Scientist: How does the starting nanobody sit on its target, a bacterial DUF86 domain-containing protein?

Target: MVPLGIDREKIALQLERLEEYLKELEDIKERFKKGEEDKALLPAVERLLQITTEECLNIGSHLIAGLGLKRADTYKEVFVRLKDAGIISGKLGTVMEEFASFRNRLVHLYYEVSRKEIISKLEETGFLREFAQQILAYLEKNQT

Starting binder: EVQLVESGGGLVQAGGSLRLSCVASGITSRLIEMAWYRQPPGNERDWVATIVKELTAYADSVKGRFTVSRDNAKNTLYLQMNSLEPEDTATYYCWDWVRNIWGQGTLVTVSS

The predicted pose of the binder on its target:
């Protein structure tokens, strides 16, 4: 008998945290669209994009380890593994790889990320919610 | 200790609507991670919908027709079922995801 590698309570807490970040990200997106001063909001947008993407990575890594998938050596590879295993769709996998790359630039490269790029990424955050939804659907279909 | 009780099932004509309720008792915490499953006669239990806080996901067969929601003040989970089809005939169960507790089920029969 192979023990289950996915901790039900841990994955639930991770999904709850992700939903909390998604709500915060969606709220700040609406404030930004309403024309609130973007100079004051931009650091918060950057932080929310980073931590929301990181929570997606944490969930993906949990599934990779728990399902015995091939190890991911980079953040982009986390989403490659999920895509290849059919846990998330190919289109979503590609978008999530782009979010991983963007997160790495926010964290590791000086101020190379332009304001325009951050705003552009903020408009794509609906895919982060789609990621959460596809993970939920996978977990329910497989009852891990 | 914790009990889940479904209600709202019954006989409905194809194309109709029905709202199921699942009431939790014996706990003071909110219903946060909950799901609806259904078991068609003579078949295995199938996933229908899940809610985690406000995050929702649906099985392909019900997407666009069913809506899961929650009223924390009443400790109640809902399943709004629209455009019902005979293939939706099943016993519907609510499930507390973290506590691994199932309700007793409520029968939905959709006639042609």
């Amino acid at each position: 008998m192979v023990p289950l590698g996915i901790d039900r309570e841990k994955i639930a807490l991770q999904l709850e945290r992700l939903e909390e970040y998604l709500k915060e990200l969606e709220d700040i997106k609406e404030r930004f669209k309403k024309g609130e001063e973007d100079k004051a909001l931009l650091p918060a947008v950057e932080r929310l994009l980073q931590i929301t993407t990181e929570e997606c990575l944490n969930i993906g890594s949990h599934l990779i380890a728990g399902l015995g998938l091939k190890r991911a050596d980079t953040y982009k590879e986390v989403f490659v593994r999920l895509k290849d295993a059919g846990i998330i769709s190919g289109k979503l996998g590609t978008v999530m790889e782009e979010f991983a790359s963007f997160r790495n630039r926010l964290v590791h490269l000086y101020y190379e990320v332009s304001r325009k790029e951050i705003i552009s990424k903020l408009e794509e955050t609906g895919f982060l919610r789609e990621f959460a939804q596809q993970i939920l659907a996978y977990l329910e279909k497989n009852q891990t | 200790e914790v009990q889940l009780v479904e209600s709202g099932g019954g006989l409905v004509q194809a194309g109709g609507s029905l709202r199921l309720s699942c009431v939790a008792s014996g706990i003071t915490s909110r219903l946060i991670e909950m799901a609806w499953y259904r078991q068609p006669p003579g078949n295995e239990r199938d996933w229908v919908a899940t809610i985690v806080k406000e995050l929702t996901a649906y099985a392909d067969s019900v997407k666009g027709r069913f809506t899961v929601s929650r009223d924390n003040a009443k400790n109640t989970l809902y399943l709004q079922m629209n455009s019902l089809e005979p293939e939706d005939t099943a016993t519907y169960y609510c499930w507390d995801w973290v506590r691994n507790i199932w309700g007793q089920g409520t029968l939905v029969t959709v006639s042609s």

Colleague: It lies across two helical stretches of the target, Arg8 to Lys23 and Arg129 to Lys141, which mix hydrophobic side chains with many glutamates. All three binder CDR loops make contact, as do framework residues Tyr37 and Trp47. Numbering is sequential along each chain, not by an antibody scheme. The structures and binding effects are all computed, with none tested experimentally.

Scientist: Binder Ala35, in CDR1, only grazes target Glu140. Would you expect Ala35Asn to loosen this binder's hold on the target?

Colleague: No, it is predicted to tighten it, and the edit is kept. Asn35 also only grazes Glu140, but its neighbours shift. Binder Ile32 now rests against target Ala12 and Leu13, binder Glu33 lies near target Glu140 instead of Glu16, and binder Thr50 loses its hydrogen bond to Glu140. These mixed changes don't clearly explain the gain.

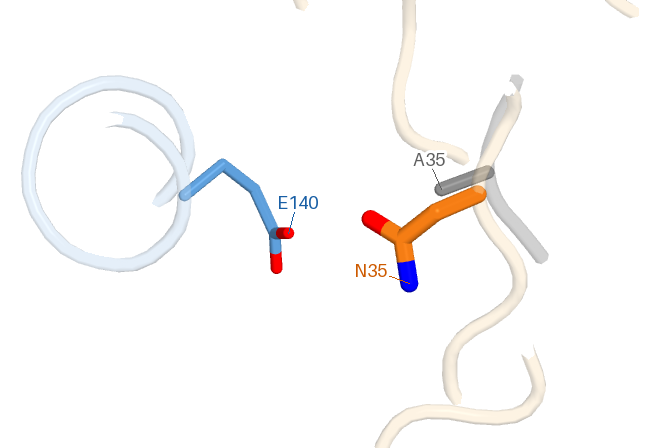
Ala35Asn beside target Glu140, with the old side chain gray, the new one orange and the target blue. Here and below, any dashes link polar atoms that lie close in one sampled model; the text goes by what most predictions agree on, which may be fewer bonds.

Scientist: Binder Lys53, in CDR2, touches target Glu16 and Glu19 and forms a salt bridge with Glu20, while Val98 in CDR3 touches target Glu9. Is binding gained or reduced with Lys53Arg plus Val98Ile?

Colleague: Neither; predicted binding is about unchanged, so the pair is set aside. Arg53 moves the salt bridge to Glu19, and Ile98 adds contact with target Ala12. However, binder Tyr37 loses its hydrogen bonds to target Glu140, which may cancel any benefit.

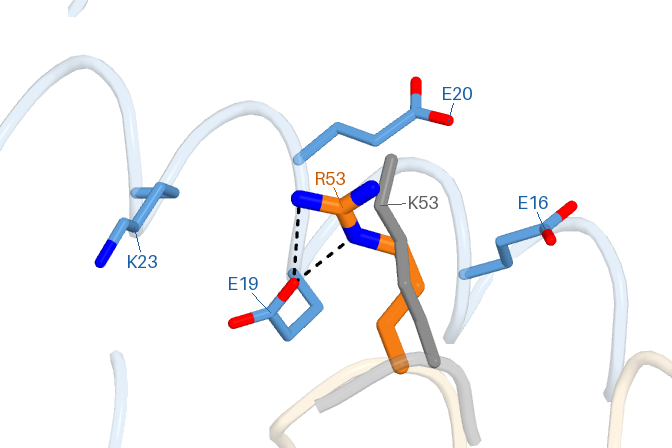
Lys53Arg with target Glu16, Glu19, Glu20 and Lys23.

Scientist: Binder Leu55, in CDR2, nestles against target Glu19, Ala132 and Leu136. What's your best estimate of whether Leu55Asp strengthens, weakens or preserves binding?

Colleague: It weakens it greatly, by this estimate, so leucine stays. No reliable bound arrangement emerges. Aspartate probably gives up hydrophobic packing between the helical stretches while bringing a negative charge close to Glu19.

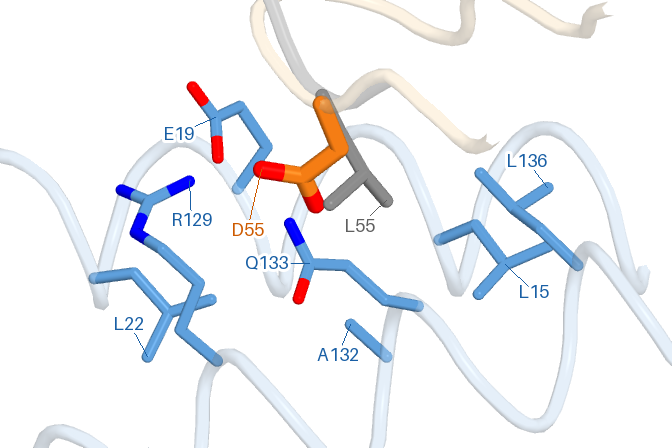
Leu55Asp laid onto the earlier design's pose, near target Glu19, Ala132 and Leu136.

Scientist: Binder Glu54, in CDR2, forms a salt bridge with target Lys23 but also lies near the like charge of target Glu19. What happens to binding if we go with Glu54Asp?

Colleague: Nothing really; it's roughly unchanged in the prediction, and Glu54 remains. The shorter aspartate keeps both the salt bridge and the unfavorable neighbour, so the balance is presumably similar.

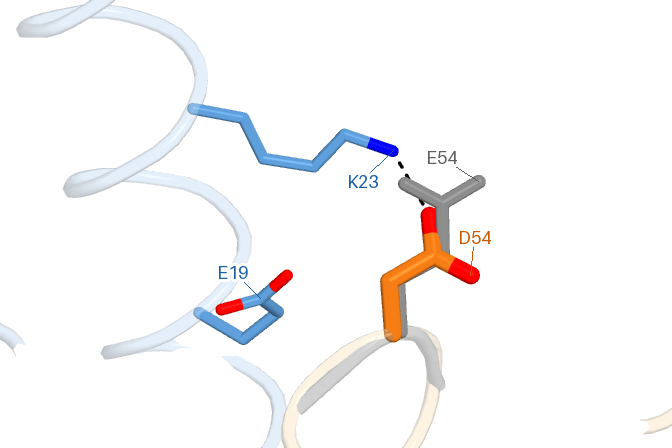
Glu54Asp with target Glu19 and Lys23.

Scientist: Back to binder Leu55 and its contacts with target Glu19, Ala132 and Leu136. True or false: with Leu55Gln, the binder no longer binds as well as the best design so far.

Colleague: True, it is predicted to bind far less well, and the edit is dropped. The binder can't be placed with confidence. Glutamine is neutral, so charge alone can't account for the trouble here; losing leucine's hydrophobic fit is the likelier cause.

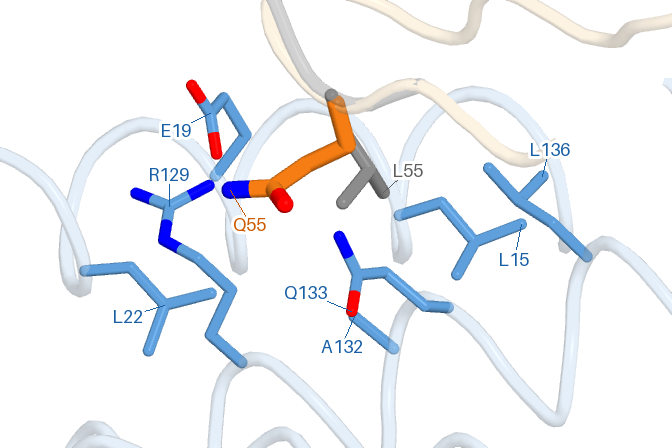
Leu55Gln laid onto the earlier design's pose, near target Glu19, Ala132 and Leu136.

Scientist: Binder Glu54 pairs with target Lys23, and Asn100 in CDR3 just brushes target Arg8. Would Glu54Ile with Asn100Asp tighten or loosen the grip?

Colleague: Loosen it sharply, according to the prediction, so neither is kept. There is no trustworthy pose to inspect. Isoleucine puts a branched, nonpolar group among charged residues, and aspartate adds an acid near an acid-rich surface, but either edit or both could be responsible.

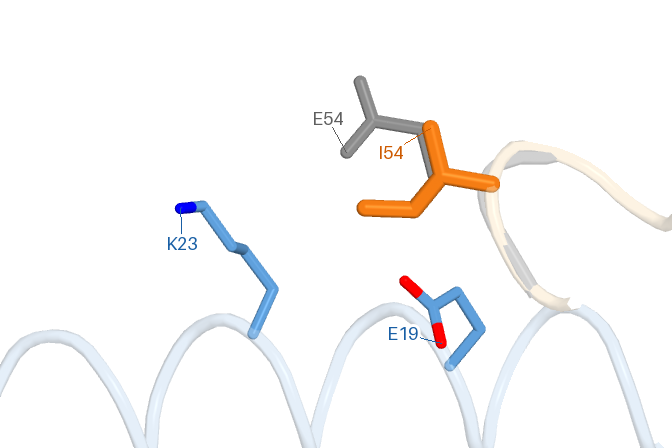
Glu54Ile with target Glu19 and Lys23.

Scientist: In CDR1, Arg30 forms a salt bridge with target Glu16, and Ile32 rests on target Ala12 and Leu13. Would you expect Arg30Gly with Ile32Pro to loosen the hold?

Colleague: Yes, the modelled hold is much looser, and both are discarded. Gly30 makes no lasting contact, and Pro32 only skims Glu16. Losing the salt bridge and the packing probably hurts, and glycine and proline may also reshape the loop. Their separate effects are unknown.

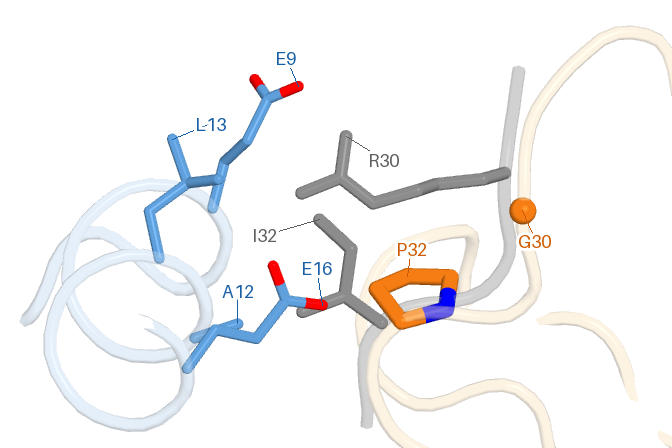
Arg30Gly and Ile32Pro with target Glu9, Ala12, Leu13 and Glu16.

Scientist: Binder Lys53 still lies against target Glu16, Glu19 and Glu20, pairing with Glu20. Is binding gained or reduced with Lys53Arg alone?

Colleague: Gained, in the prediction, so it joins Ala35Asn in the best design so far. Arg53 touches the same glutamates but pairs with Glu19, and binder Leu55 picks up target Gln133. Arginine's broad charged tip may suit this acidic cluster better. Binder Tyr37 keeps its hydrogen bonds this time, which suggests that Val98Ile offsets the benefit in the paired design.

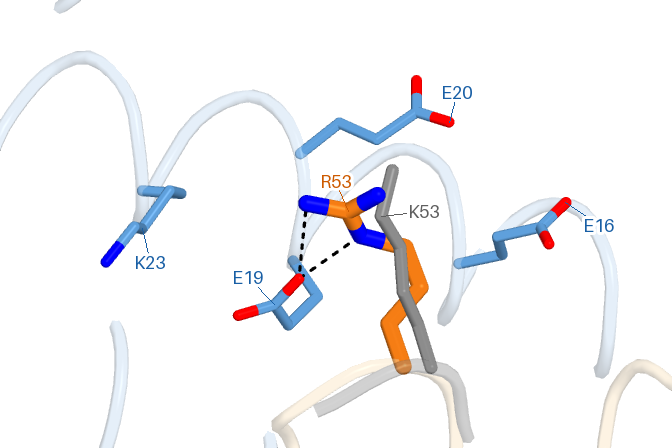
Lys53Arg with target Glu16, Glu19, Glu20 and Lys23.

Scientist: Binder Leu55 now touches target Leu15, Glu19, Ala132, Gln133 and Leu136. Could you estimate whether Leu55Val strengthens, weakens or preserves binding?

Colleague: It weakens it severely, by this estimate, and leucine is retained. The bound position becomes uncertain. Valine is hydrophobic but shorter and branched nearer the backbone, so the site seems to need leucine's reach and shape as well.

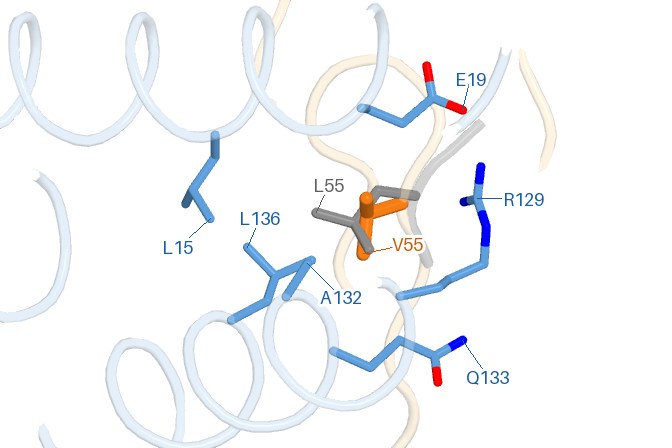
Leu55Val laid onto the earlier design's pose, near target Leu15, Glu19, Ala132 and Leu136.

Scientist: Binder Asn100 has no consistent target contact at this point. What happens to binding with Asn100Arg?

Colleague: Very little; it's expected to stay about level, so the design isn't adopted. Arg100 barely reaches target Arg8. Binder Glu33 gains a salt bridge to Arg8, and binder Trp97 trades a hydrogen bond with Arg8 for one with target Glu140, while binder Trp95 loses contact with target Arg8 and Gln143. The gains and losses plausibly balance.

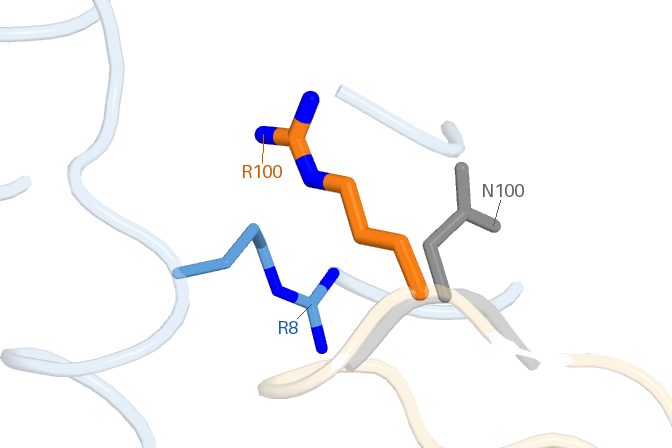
Asn100Arg with target Arg8.

Scientist: Binder Glu33, in CDR1, sits near the like charge of target Glu140, and binder Asn100 still lacks a steady partner. True or false: with Glu33Gln and Asn100Arg, binding falls below that of the best design so far.

Colleague: False; it is predicted to bind better, and both edits carry forward. Gln33 hydrogen bonds to Glu140 and lies against target Leu136. Binder Asn35 now bonds to Glu140 too, and binder Trp97 gains contact with target Leu139. Arg100 rests against target Arg8 despite their shared charge. Since Asn100Arg alone changes little, replacing a repelling acid with a hydrogen bond donor at position 33 is the likely cause, though the edits may cooperate.

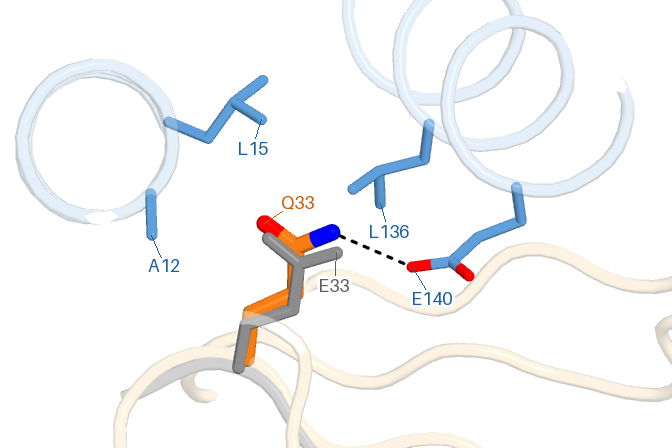
Glu33Gln with target Ala12, Leu15, Leu136 and Glu140.

Scientist: Binder Glu54 still bridges to target Lys23 while sitting near target Glu19. Would Glu54Ser tighten or loosen the grip?

Colleague: Likely neither, going by the prediction, so Glu54 stays. Ser54 gives up the salt bridge but hydrogen bonds to Glu19, and binder Arg53 adds a salt bridge to target Glu20. Together with less repulsion, that may repay the loss.

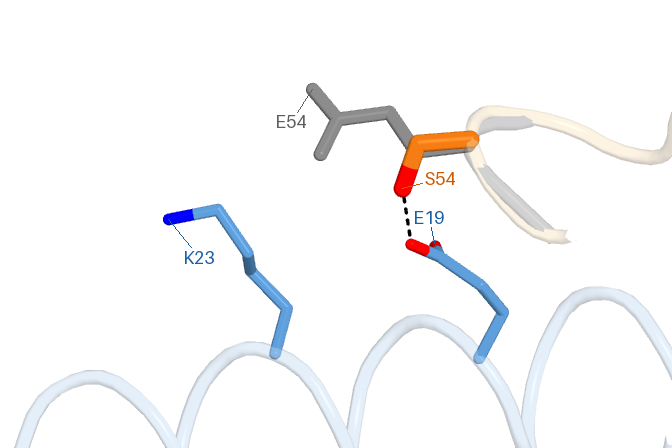
Glu54Ser with target Glu19 and Lys23.

Scientist: Binder Val52, in CDR2, lies against target Glu16 and Leu136. Would you expect Val52Asn to loosen the hold?

Colleague: No, the computed hold is about the same, and valine remains. Asn52 keeps the Glu16 contact and exchanges the Leu136 packing for a hydrogen bond to the backbone of target Ala12. Binder Leu55 gains target Leu15, but binder Gln33 loses its bond to target Glu140. It looks like an even trade.

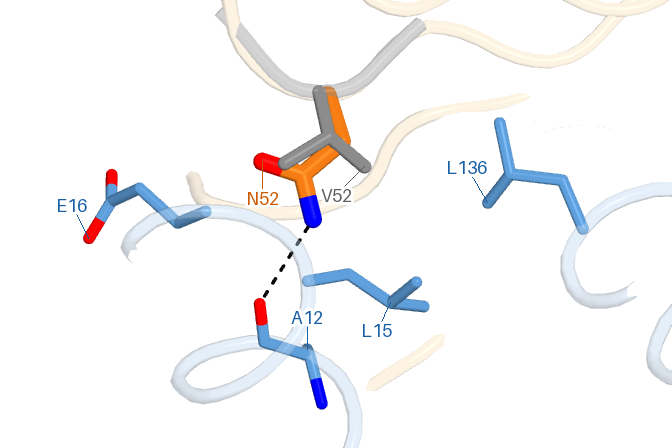
Val52Asn with target Ala12, Leu15, Glu16 and Leu136.

Scientist: With binder Val52 on target Glu16 and Leu136, nearby Thr56 in CDR2 bonds through its backbone to target Gln133. Is binding gained or reduced with Val52Leu plus Thr56Leu?

Colleague: Reduced, in the prediction, so both are left out. Leu52 touches target Ala12, Leu15 and Glu16, and Leu56 keeps the backbone bond. Neither Leu52 nor binder Ala57 now contacts Leu136. The added bulk may nudge the loop off that residue, but the loss can't be assigned to either edit.

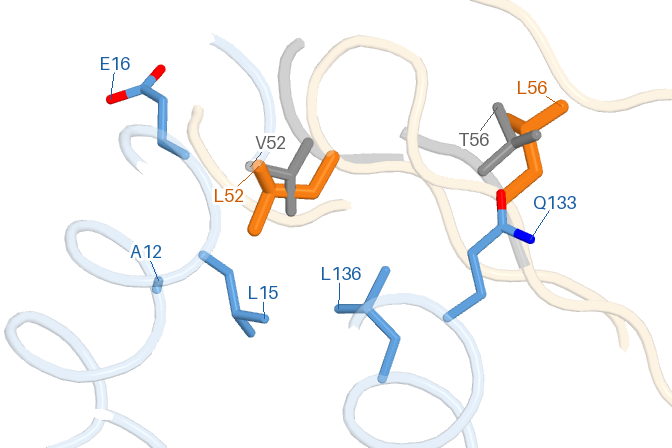
Val52Leu and Thr56Leu with target Ala12, Leu15, Glu16, Gln133 and Leu136.

Scientist: Binder Leu55 touches the target's acidic Glu19 as well as Ala132 and Leu136. What's your estimate: does Leu55Lys strengthen, weaken or preserve binding?

Colleague: It weakens it greatly, by this estimate, and the edit is rejected. No dependable pose is found. Lysine has length and could in principle pair with Glu19, but its flexible, charged chain apparently can't replace leucine's hydrophobic fit.

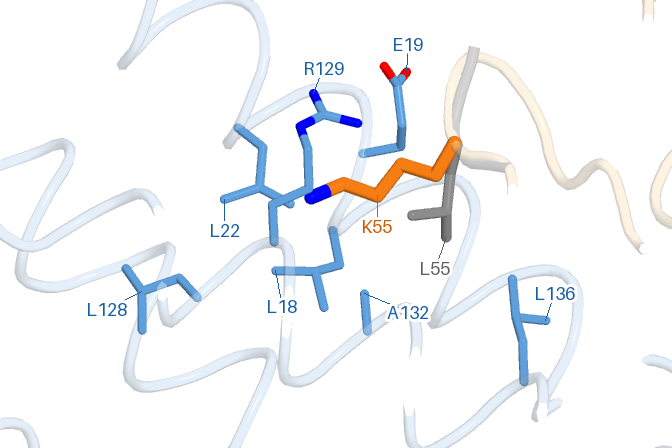
Leu55Lys laid onto the earlier design's pose, near target Glu19, Leu22, Ala132 and Leu136.

Scientist: Which design comes out best overall?

Colleague: The one carrying Glu33Gln, Ala35Asn, Lys53Arg and Asn100Arg. It is predicted to bind far better than the starting design, with a confidently modelled interface.

Final binder: EVQLVESGGGLVQAGGSLRLSCVASGITSRLIQMNWYRQPPGNERDWVATIVRELTAYADSVKGRFTVSRDNAKNTLYLQMNSLEPEDTATYYCWDWVRRIWGQGTLVTVSS

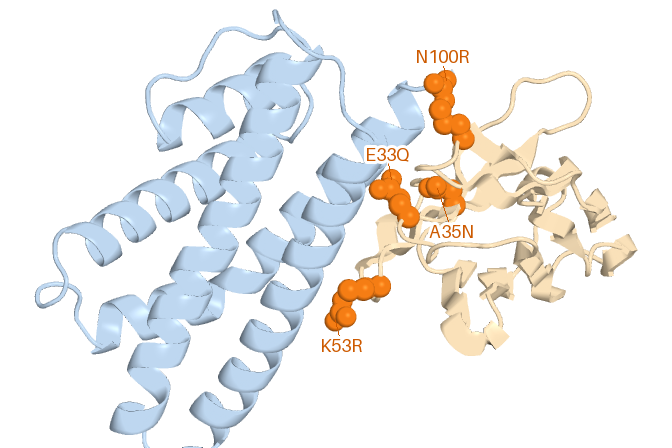
The whole final complex, with the target pale blue, the binder pale orange and side chains that differ from the start as orange spheres.

Scientist: So what does this target want from a binder?

Colleague: Most clearly, the predictions favor leucine at binder position 55, fitted against target Glu19, Ala132 and Leu136. They also favor arginine at binder position 53 facing the target's Glu16, Glu19 and Glu20, and neutral hydrogen bond donors around target Glu140, supplied by binder Gln33, Asn35 and Tyr37. Binder Arg30 and Ile32 look worth preserving as a pair, for their positive charge and hydrophobic packing. Binder Trp47 and Trp97 provide broad contacts, though no edit tests them.

There is some freedom elsewhere in the binder: position 54 accepts aspartate or serine, 52 accepts asparagine, and 100 takes asparagine or arginine. The predictions argue against a shorter, polar or charged replacement for Leu55, and against leaving an acid at 33. They also disfavor the combinations Arg30Gly with Ile32Pro, Glu54Ile with Asn100Asp, and Val52Leu with Thr56Leu.